Q: An aspartate in a loop, flanked by a serine and a glutamine, is the most distinctive feature of this site on ExbD, a bacterial biopolymer transporter protein. What does a small helical binder set against it? These are the two chains, each numbered from its first residue.
Target, possibly one domain of the protein: MAYNLKMNDSGLSGNVIHSWTVPIVLDKLTVKEIIKIRVEREVEKYNETTAGYFNGLIQPKEAESTKEGFRLKEKRKIDTKEQVEKAIKGFEENSFLVLINDSQVDNLDEVIELTENTEISFVKMIPLVGG
Starting binder: MLERVLRELRRRGVLKGEPSPEQVRRLAAIVARLLGVDEDAISEEEFERLALGMVRRLSRRILRAIVEEAMAQ

In silico complex, binder last:
Amino acid sequence: MAYNLKMNDSGLSGNVIHSWTVPIVLDKLTVKEIIKIRVEREVEKYNETTAGYFNGLIQPKEAESTKEGFRLKEKRKIDTKEQVEKAIKGFEENSFLVLINDSQVDNLDEVIELTENTEISFVKMIPLVGG
Amino acid sequence: MLERVLRELRRRGVLKGEPSPEQVRRLAAIVARLLGVDEDAISEEEFERLALGMVRRLSRRILRAIVEEAMAQ
């Protein structure tokens, strides 16, 4: 049965920055699949707009970081597969955290049992050292 | 300072022993930086509340790294 999976960007204090829903038909997904779903949505939205900024988890190649997001040097579509691969590496390096119902998960292969009450949060992380 | 946070860190098994006042100060600074808050701009009670929430959300692995950074001299 299809339902709307709740996702948000949030800070470590629990503050919600941006929220949305994703229609899904499965009641179980791995952490890796959850990240893939998020990144695919970001790239699809960017590639469908004329805006020059990519507001996603990971800086795409040939882009500049700005306070409005990542600005690409040339108007081009972002490669979805490339961005997913970068996001997986970013998760492994703790560039961002994934929280399921307000609790961090840190294993890509962990299977998450989903319900209509499940909330998934993505939290960009600053370095603990050198910060 | 941070008594509830220290209790929670002990409960999670990532803090052992009694940290020195300097170590507690370092922990507070690291936590403030991670939360993106200015300790001087909010009450001690509010800071402790935010810090406790953060500690409850994070995995033991991340918490251990935070504690180890604060305990290093």

A: That aspartate is the target's D102, and the binder meets it with R57, which pairs with it by charge and also hydrogen-bonds to the backbone of the target's L12. Nearby, the binder's S59 bonds to the target's Q104 and D106, while its L34, L35, M54 and I66 cover greasy residues, chiefly L12, I126 and L128. Structures and rankings alike come from computation; nothing here has been measured.

Q: Trial 1 makes two changes on the last helix, A65E/E69A. How does the pair fare?

A: It ranks far better in the predictions and becomes the best design so far. E69 had only grazed the target's L128 and V129, and A69 makes no steady contact. E65 now reaches the edge of the target's N94 as well as L128. Perhaps taking a charge away from greasy residues helps, but the two substitutions are not separated.

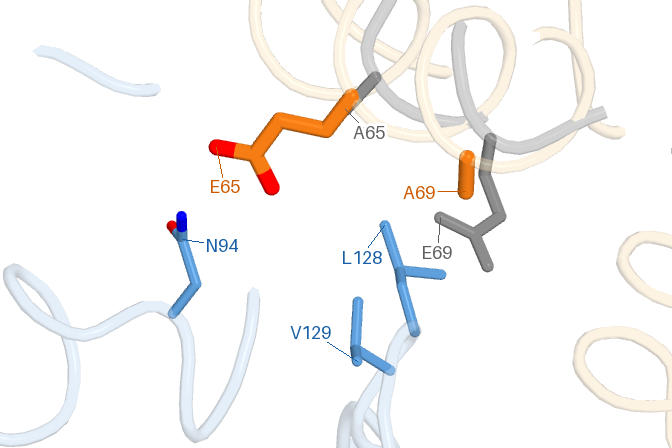
Close-up of A65E/E69A near the target's N94, L128 and V129, with the old side chains gray, the new ones orange and the target's residues blue. In every panel, a dashed line is a polar contact in that particular model; the text counts only contacts that most of the models share.

Q: Trial 2 is I66L, on the same helix. Does swapping one greasy residue for another matter?

A: This one ranks worse, so the best design so far stands. I66 rests firmly against the target's L128, whereas L66 only brushes it. R33 gains a hydrogen bond to the backbone of L128, yet the ranking still drops. The likely reason is shape, since the two side chains are equally greasy.

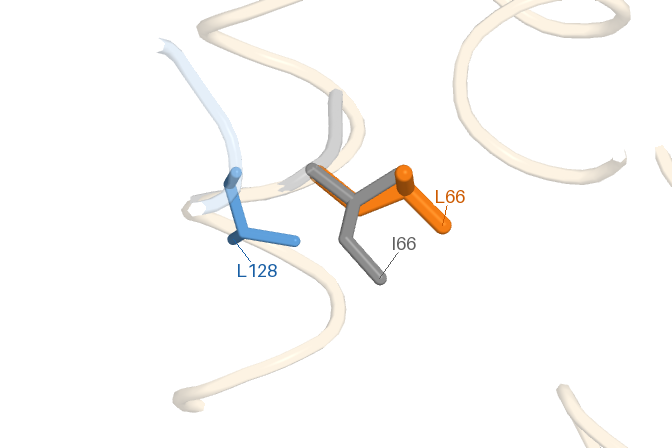
Close-up of I66L beside the target's L128.

Q: Trial 3 brings in two tyrosines, M54Y/L58Y, one on helix 3 and one in the loop after it. What happens?

A: The double substitution ranks far worse and is dropped. The binder settles in a different position, so old and new contacts can't be matched one for one. M54 had covered the target's L12; Y54 bonds to Q104 instead, and Y58 reaches N94, Q104 and D106. Two bulkier, more polar side chains may not fit the original arrangement, though which one matters is unknown.

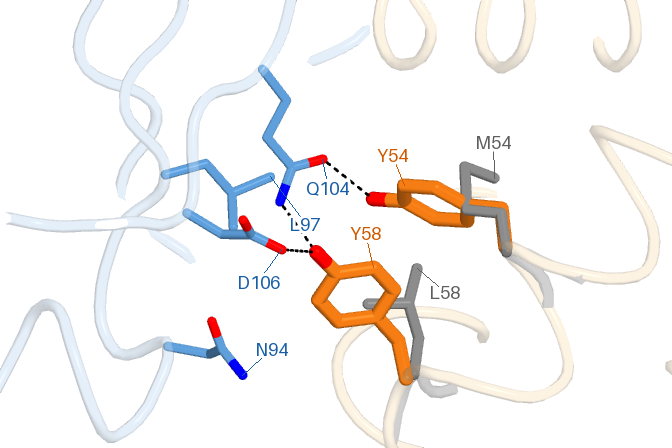
Close-up of M54Y/L58Y, the old binder laid onto the new position, with the target's N94, L97, Q104 and D106.

Q: Trial 4 alters two arginines, R57H/R61L. What do the predictions say?

A: They rank it far worse, with no trustworthy placement on the target, and the best design so far is kept. R57 had paired with the target's D102, and R61 with its D106. Histidine is a weaker partner for an acid and leucine offers no charge at all, so losing both pairings is a plausible cause.

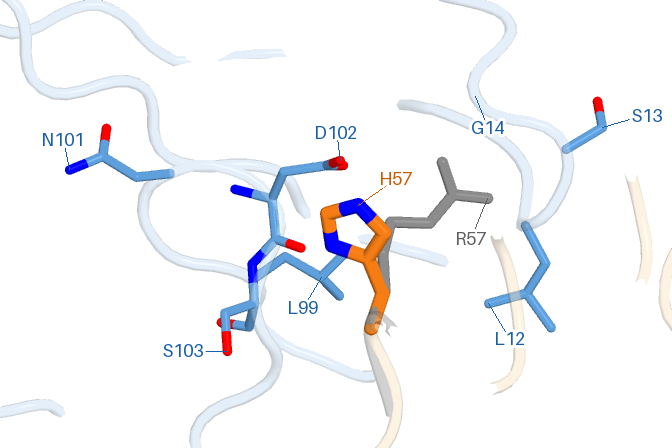
Close-up of R57H, laid onto the earlier design's position, with target residues including L12, L99 and D102.

Q: Trial 5 is L35F/I62N, one substitution on helix 2 and one on helix 4. Where does that lead?

A: To a far worse ranking, again without a reliable placement, so neither is carried forward. L35 had sat against the target's L12 and S13, and I62 against its N94. Phenylalanine is bulkier than leucine and may not fit, but the trial can't say which substitution does the damage.

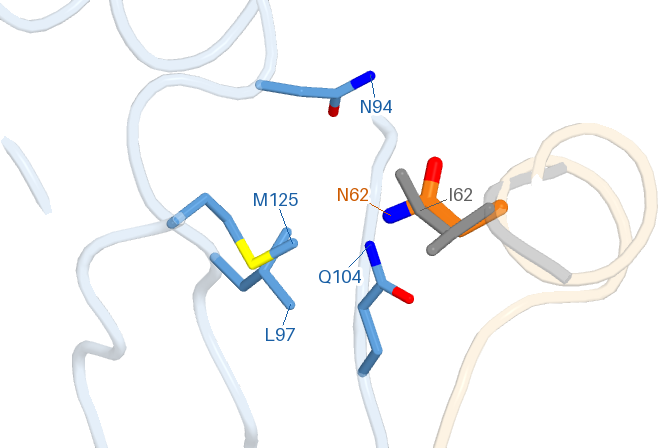
Close-up of I62N around the target's N94, L97, Q104 and M125.

Q: Trial 6 changes position 62 by itself, with I62T. And the result?

A: It ranks better and is the new best design so far. I62 merely leaned on the target's N94, while T62 hydrogen-bonds to both N94 and Q104. R61 also gains a bond to the backbone of the target's E92. A small polar side chain appears to suit these polar neighbors, and here the substitution stands alone.

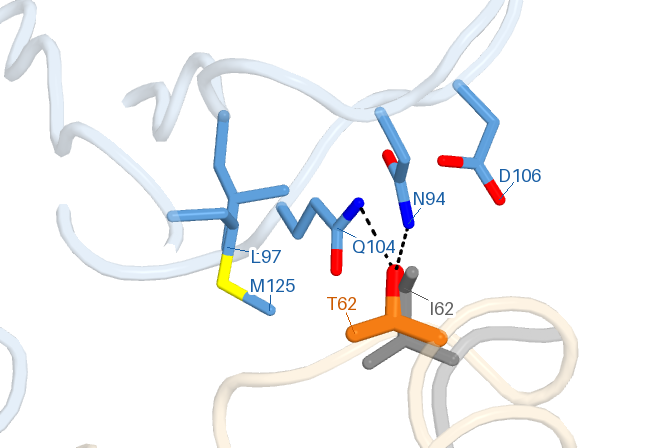
Close-up of I62T with the target's N94, L97, Q104, D106 and M125.

Q: Trial 7 pairs L34I on helix 2 with S59D in the loop. What comes of it?

A: The pair ranks far worse and is set aside. I34 keeps the target's M125, I126 and L128 but loses L12. D59 holds its backbone bond to Q104, yet its side chain gives up the bonds S59 made and now sits near D106, another acid. Repulsion between the two acids probably hurts, though L34I may contribute.

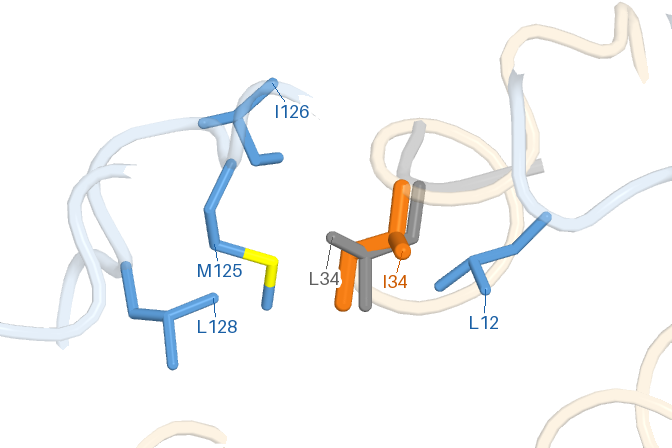
Close-up of L34I against the target's L12, M125, I126 and L128.

Q: Trial 8 is T62N/A69E, both on the last helix. Does it hold up?

A: No, it ranks far worse, and the best design so far is unchanged. N62 keeps the hydrogen bonds to the target's N94 and Q104, so nothing lost there explains the fall. E69 grazes V129, and L34 loses its hold on L12 and M125. A charge facing greasy residues is the likelier fault, but the pair is untested apart.

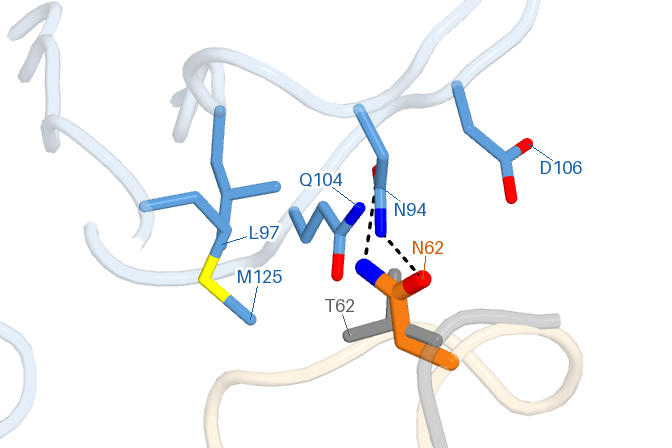
Close-up of T62N with the target's N94, L97, Q104, D106 and M125.

Q: Trial 9 tries L34F/R57K, on helices 2 and 3. What is the verdict?

A: It ranks worse and is not kept. K57 retains every contact R57 had, including the charge pairing with the target's D102. F34 still covers L12, M125 and I126 but drops L128. That lost greasy contact may be the cause, although a cost from lysine isn't excluded.

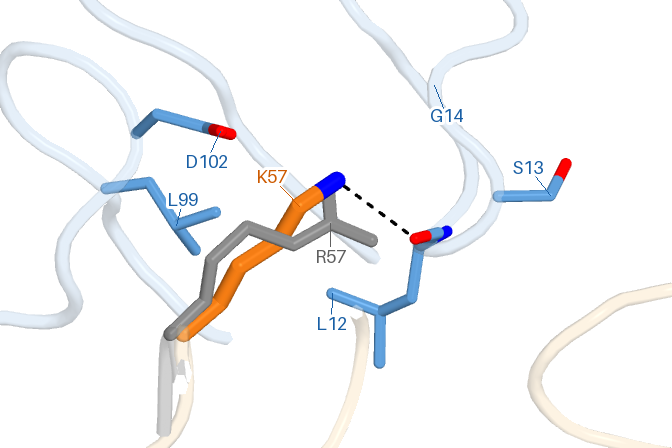
Close-up of R57K with the target's L12, S13, G14, L99 and D102.

Q: Trial 10 is M54A/L58M, trimming one side chain and exchanging another. How does it rank?

A: Worse, so the best design so far stays. M58 presses on the target's L12 and L97, which L58 only skimmed, but A54 hardly reaches L12, where M54 had been well seated. The small alanine probably gives up more greasy contact than M58 restores.

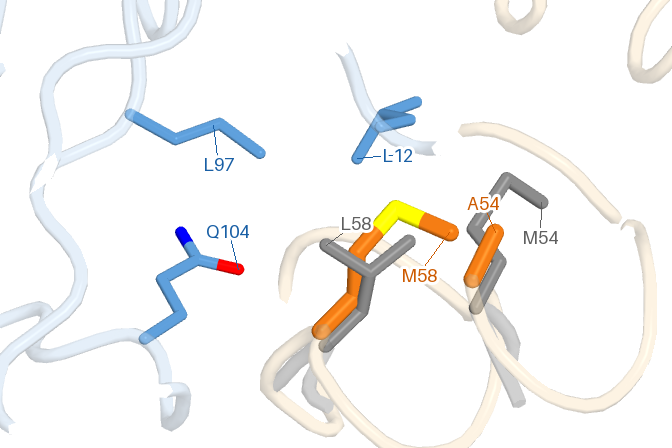
Close-up of M54A/L58M with the target's L12, L97 and Q104.

Q: Trial 11 keeps the idea of L58M but joins it to I66E on the last helix. What follows?

A: A far worse ranking, and the pair is rejected. M58 again covers the target's L12. E66, however, only skims M125 and L128, and L34 comes away from M125, I126 and L128. An acid placed among greasy residues is a reasonable explanation.

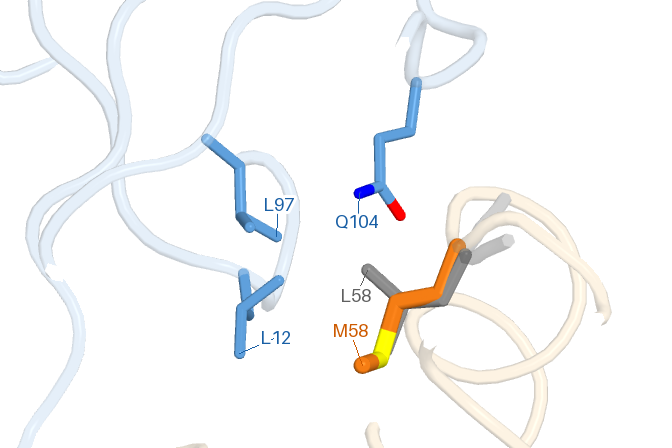
Close-up of L58M with the target's L12, L97 and Q104.

Q: Trial 12 returns to position 62 with T62E alone. Does the longer acid work?

A: It ranks far worse, with no dependable placement, and T62 remains. The hydrogen bonds from T62 to the target's N94 and Q104 can no longer be counted on. The added negative charge, with the target's D106 close by, is a likely problem.

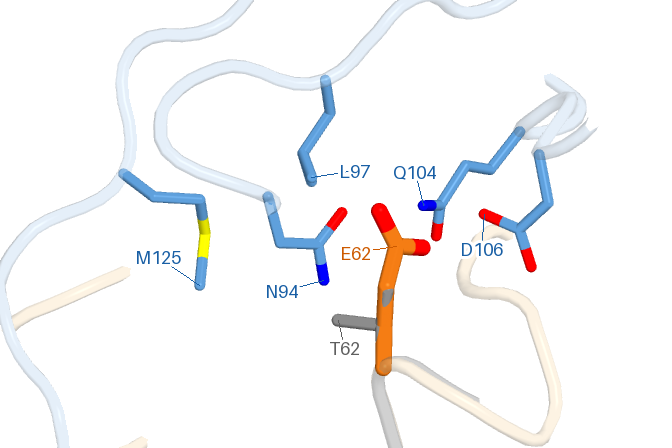
Close-up of T62E, laid onto the earlier design's position, with the target's N94, L97, Q104, D106 and M125.

Q: Trial 13 is I30K/S59Y, on helix 2 and in the loop. What do the models predict?

A: That it ranks far worse, leaving the best design so far in place. K30 gains a bond to the backbone of the target's L128. Y59 keeps its backbone bond to Q104 but loses the side-chain bonds S59 made to Q104 and D106, and R61 lets go of E92 and N94. The bulk of tyrosine may disturb this corner, though I30K could share the blame.

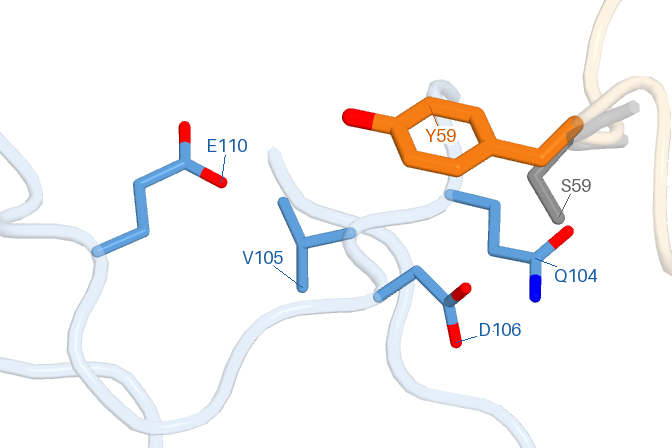
Close-up of S59Y with the target's Q104, V105, D106 and E110.

Q: Trial 14 changes two greasy residues for two others, L34M/L58F. Any effect?

A: Yes, it ranks better and becomes the best design so far. M34 touches the same target residues as L34 did: L12, M125, I126 and L128. F58 now lies against L12 and L97, which L58 only skimmed. The larger greasy surface of F58 is the visible gain, but M34 may also help.

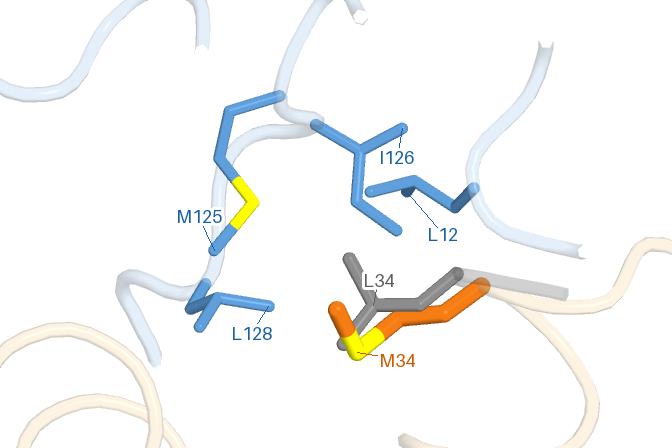
Close-up of L34M against the target's L12, M125, I126 and L128.

Q: Trial 15 is F58H/S59E, two neighbors in the loop. What is the outcome?

A: It ranks far worse, with no placement to rely on, and is discarded. F58's cover over the target's L12 and L97 and S59's bonds to Q104 and D106 are both in doubt. Histidine is less greasy, and E59 would bring an acid near D106; either could be responsible.

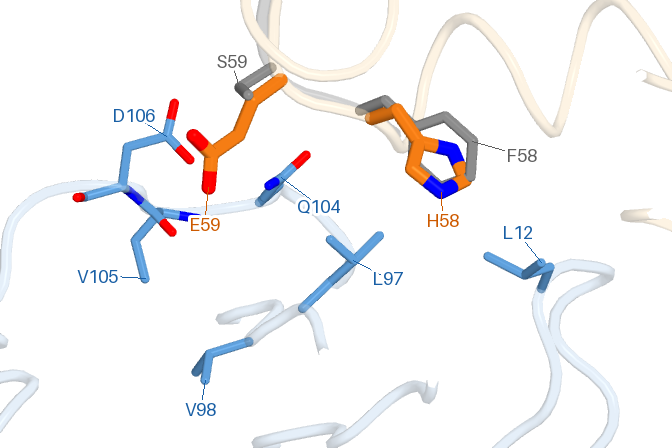
Close-up of F58H/S59E, laid onto the earlier design's position, with target residues including L12, L97, Q104 and D106.

Q: Trial 16 moves to the first helix with R11E. Does reversing that charge register?

A: Hardly: it ranks about the same, and the best design so far is retained. Neither R11 nor E11 has a steady contact with the target, which fits the lack of effect.

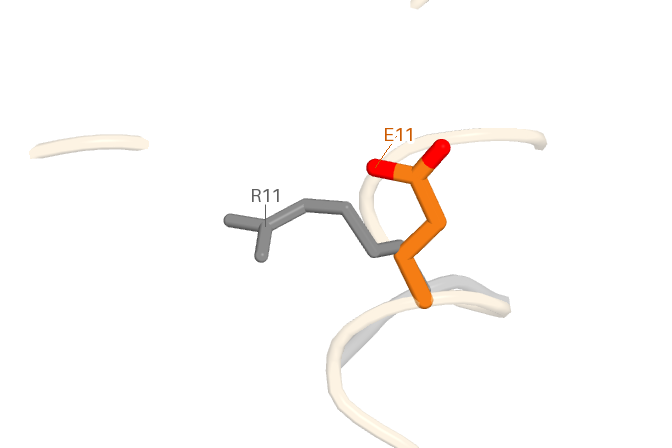
Close-up of R11E, with no target residue close enough to draw.

Q: Trial 17 is R33K/A69L, on helices 2 and 4. How does this pair do?

A: It ranks far worse and is not adopted. K33 stays against the target's I126 but loses R33's hydrogen bond to the backbone of P127. L69 still touches L128, as A69 did. One lost bond seems too little to explain so large a drop; the bulkier leucine may crowd the site, but the contacts don't show it.

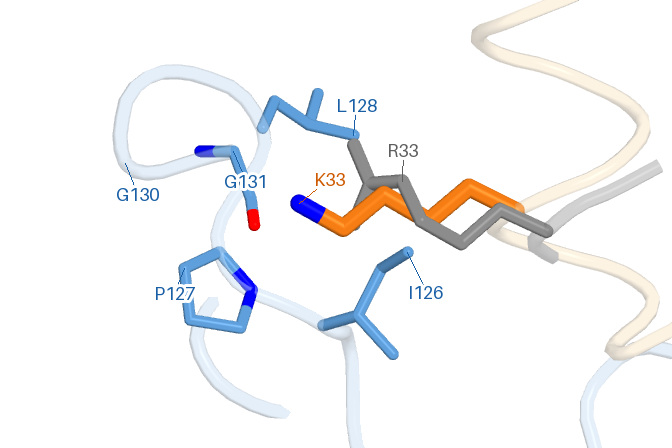
Close-up of R33K with the target's I126, P127, L128, G130 and G131.

Q: Trial 18 pairs R33K with E65K. What then?

A: The pair ranks worse, and the best design so far stays. K33 bonds to the backbone of the target's G131 rather than P127. K65 loses E65's hydrogen bond to N94, only grazing it, E93 and L128. R61 gains a charge pairing with D106, but the ranking still falls. The lost N94 bond is one candidate cause, not a proven one.

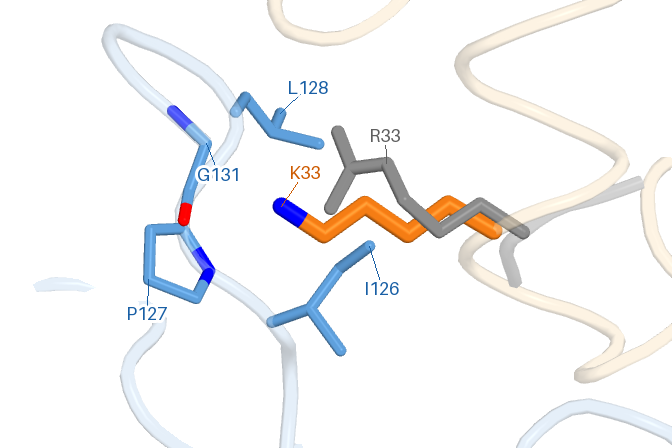
Close-up of R33K with the target's I126, P127, L128 and G131.

Q: Which design stands at the end, then?

A: The one from trial 14, carrying L34M, L58F, I62T, A65E and E69A. It is predicted to rank far better than the start.
Final binder: MLERVLRELRRRGVLKGEPSPEQVRRLAAIVARMLGVDEDAISEEEFERLALGMVRRFSRRTLREIVEAAMAQ

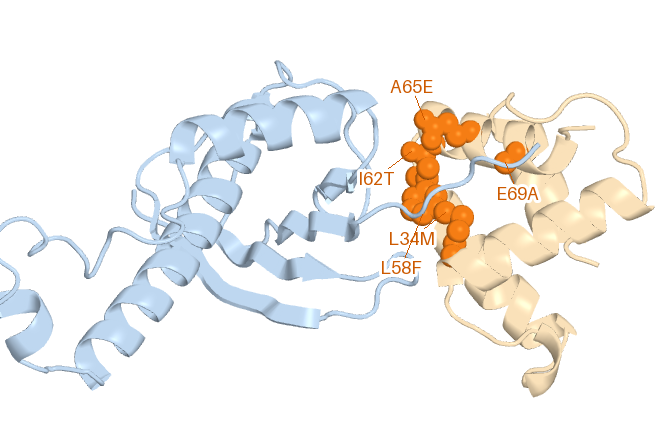
The whole final complex, target pale blue and binder pale orange, with the side chains that differ from the start as orange spheres.

Q: What does this target want from a binder?

A: The predictions favor greasy side chains over the target's L12, L97, M125, I126 and L128. Positions 34, 54, 58 and 66 supply them: methionine at 34 and 54, phenylalanine at 58, isoleucine at 66. Shape counts too, as I66L shows by itself.

Around D102, Q104 and D106, they favor a positive charge at 57, with arginine the safer choice, and a small serine at 59. Both trials with an acid at 59 rank far worse, though each had a partner. Position 62 gives the clearest lesson: threonine beats isoleucine, and glutamate fails, each tested alone.

Arginine at 33 and glutamate at 65 look worth keeping, as does a small, uncharged residue at 69, but those lessons rest on paired substitutions. Avoid acids near D106 or the greasy patch, and expect little from residues that never meet the target, such as R11.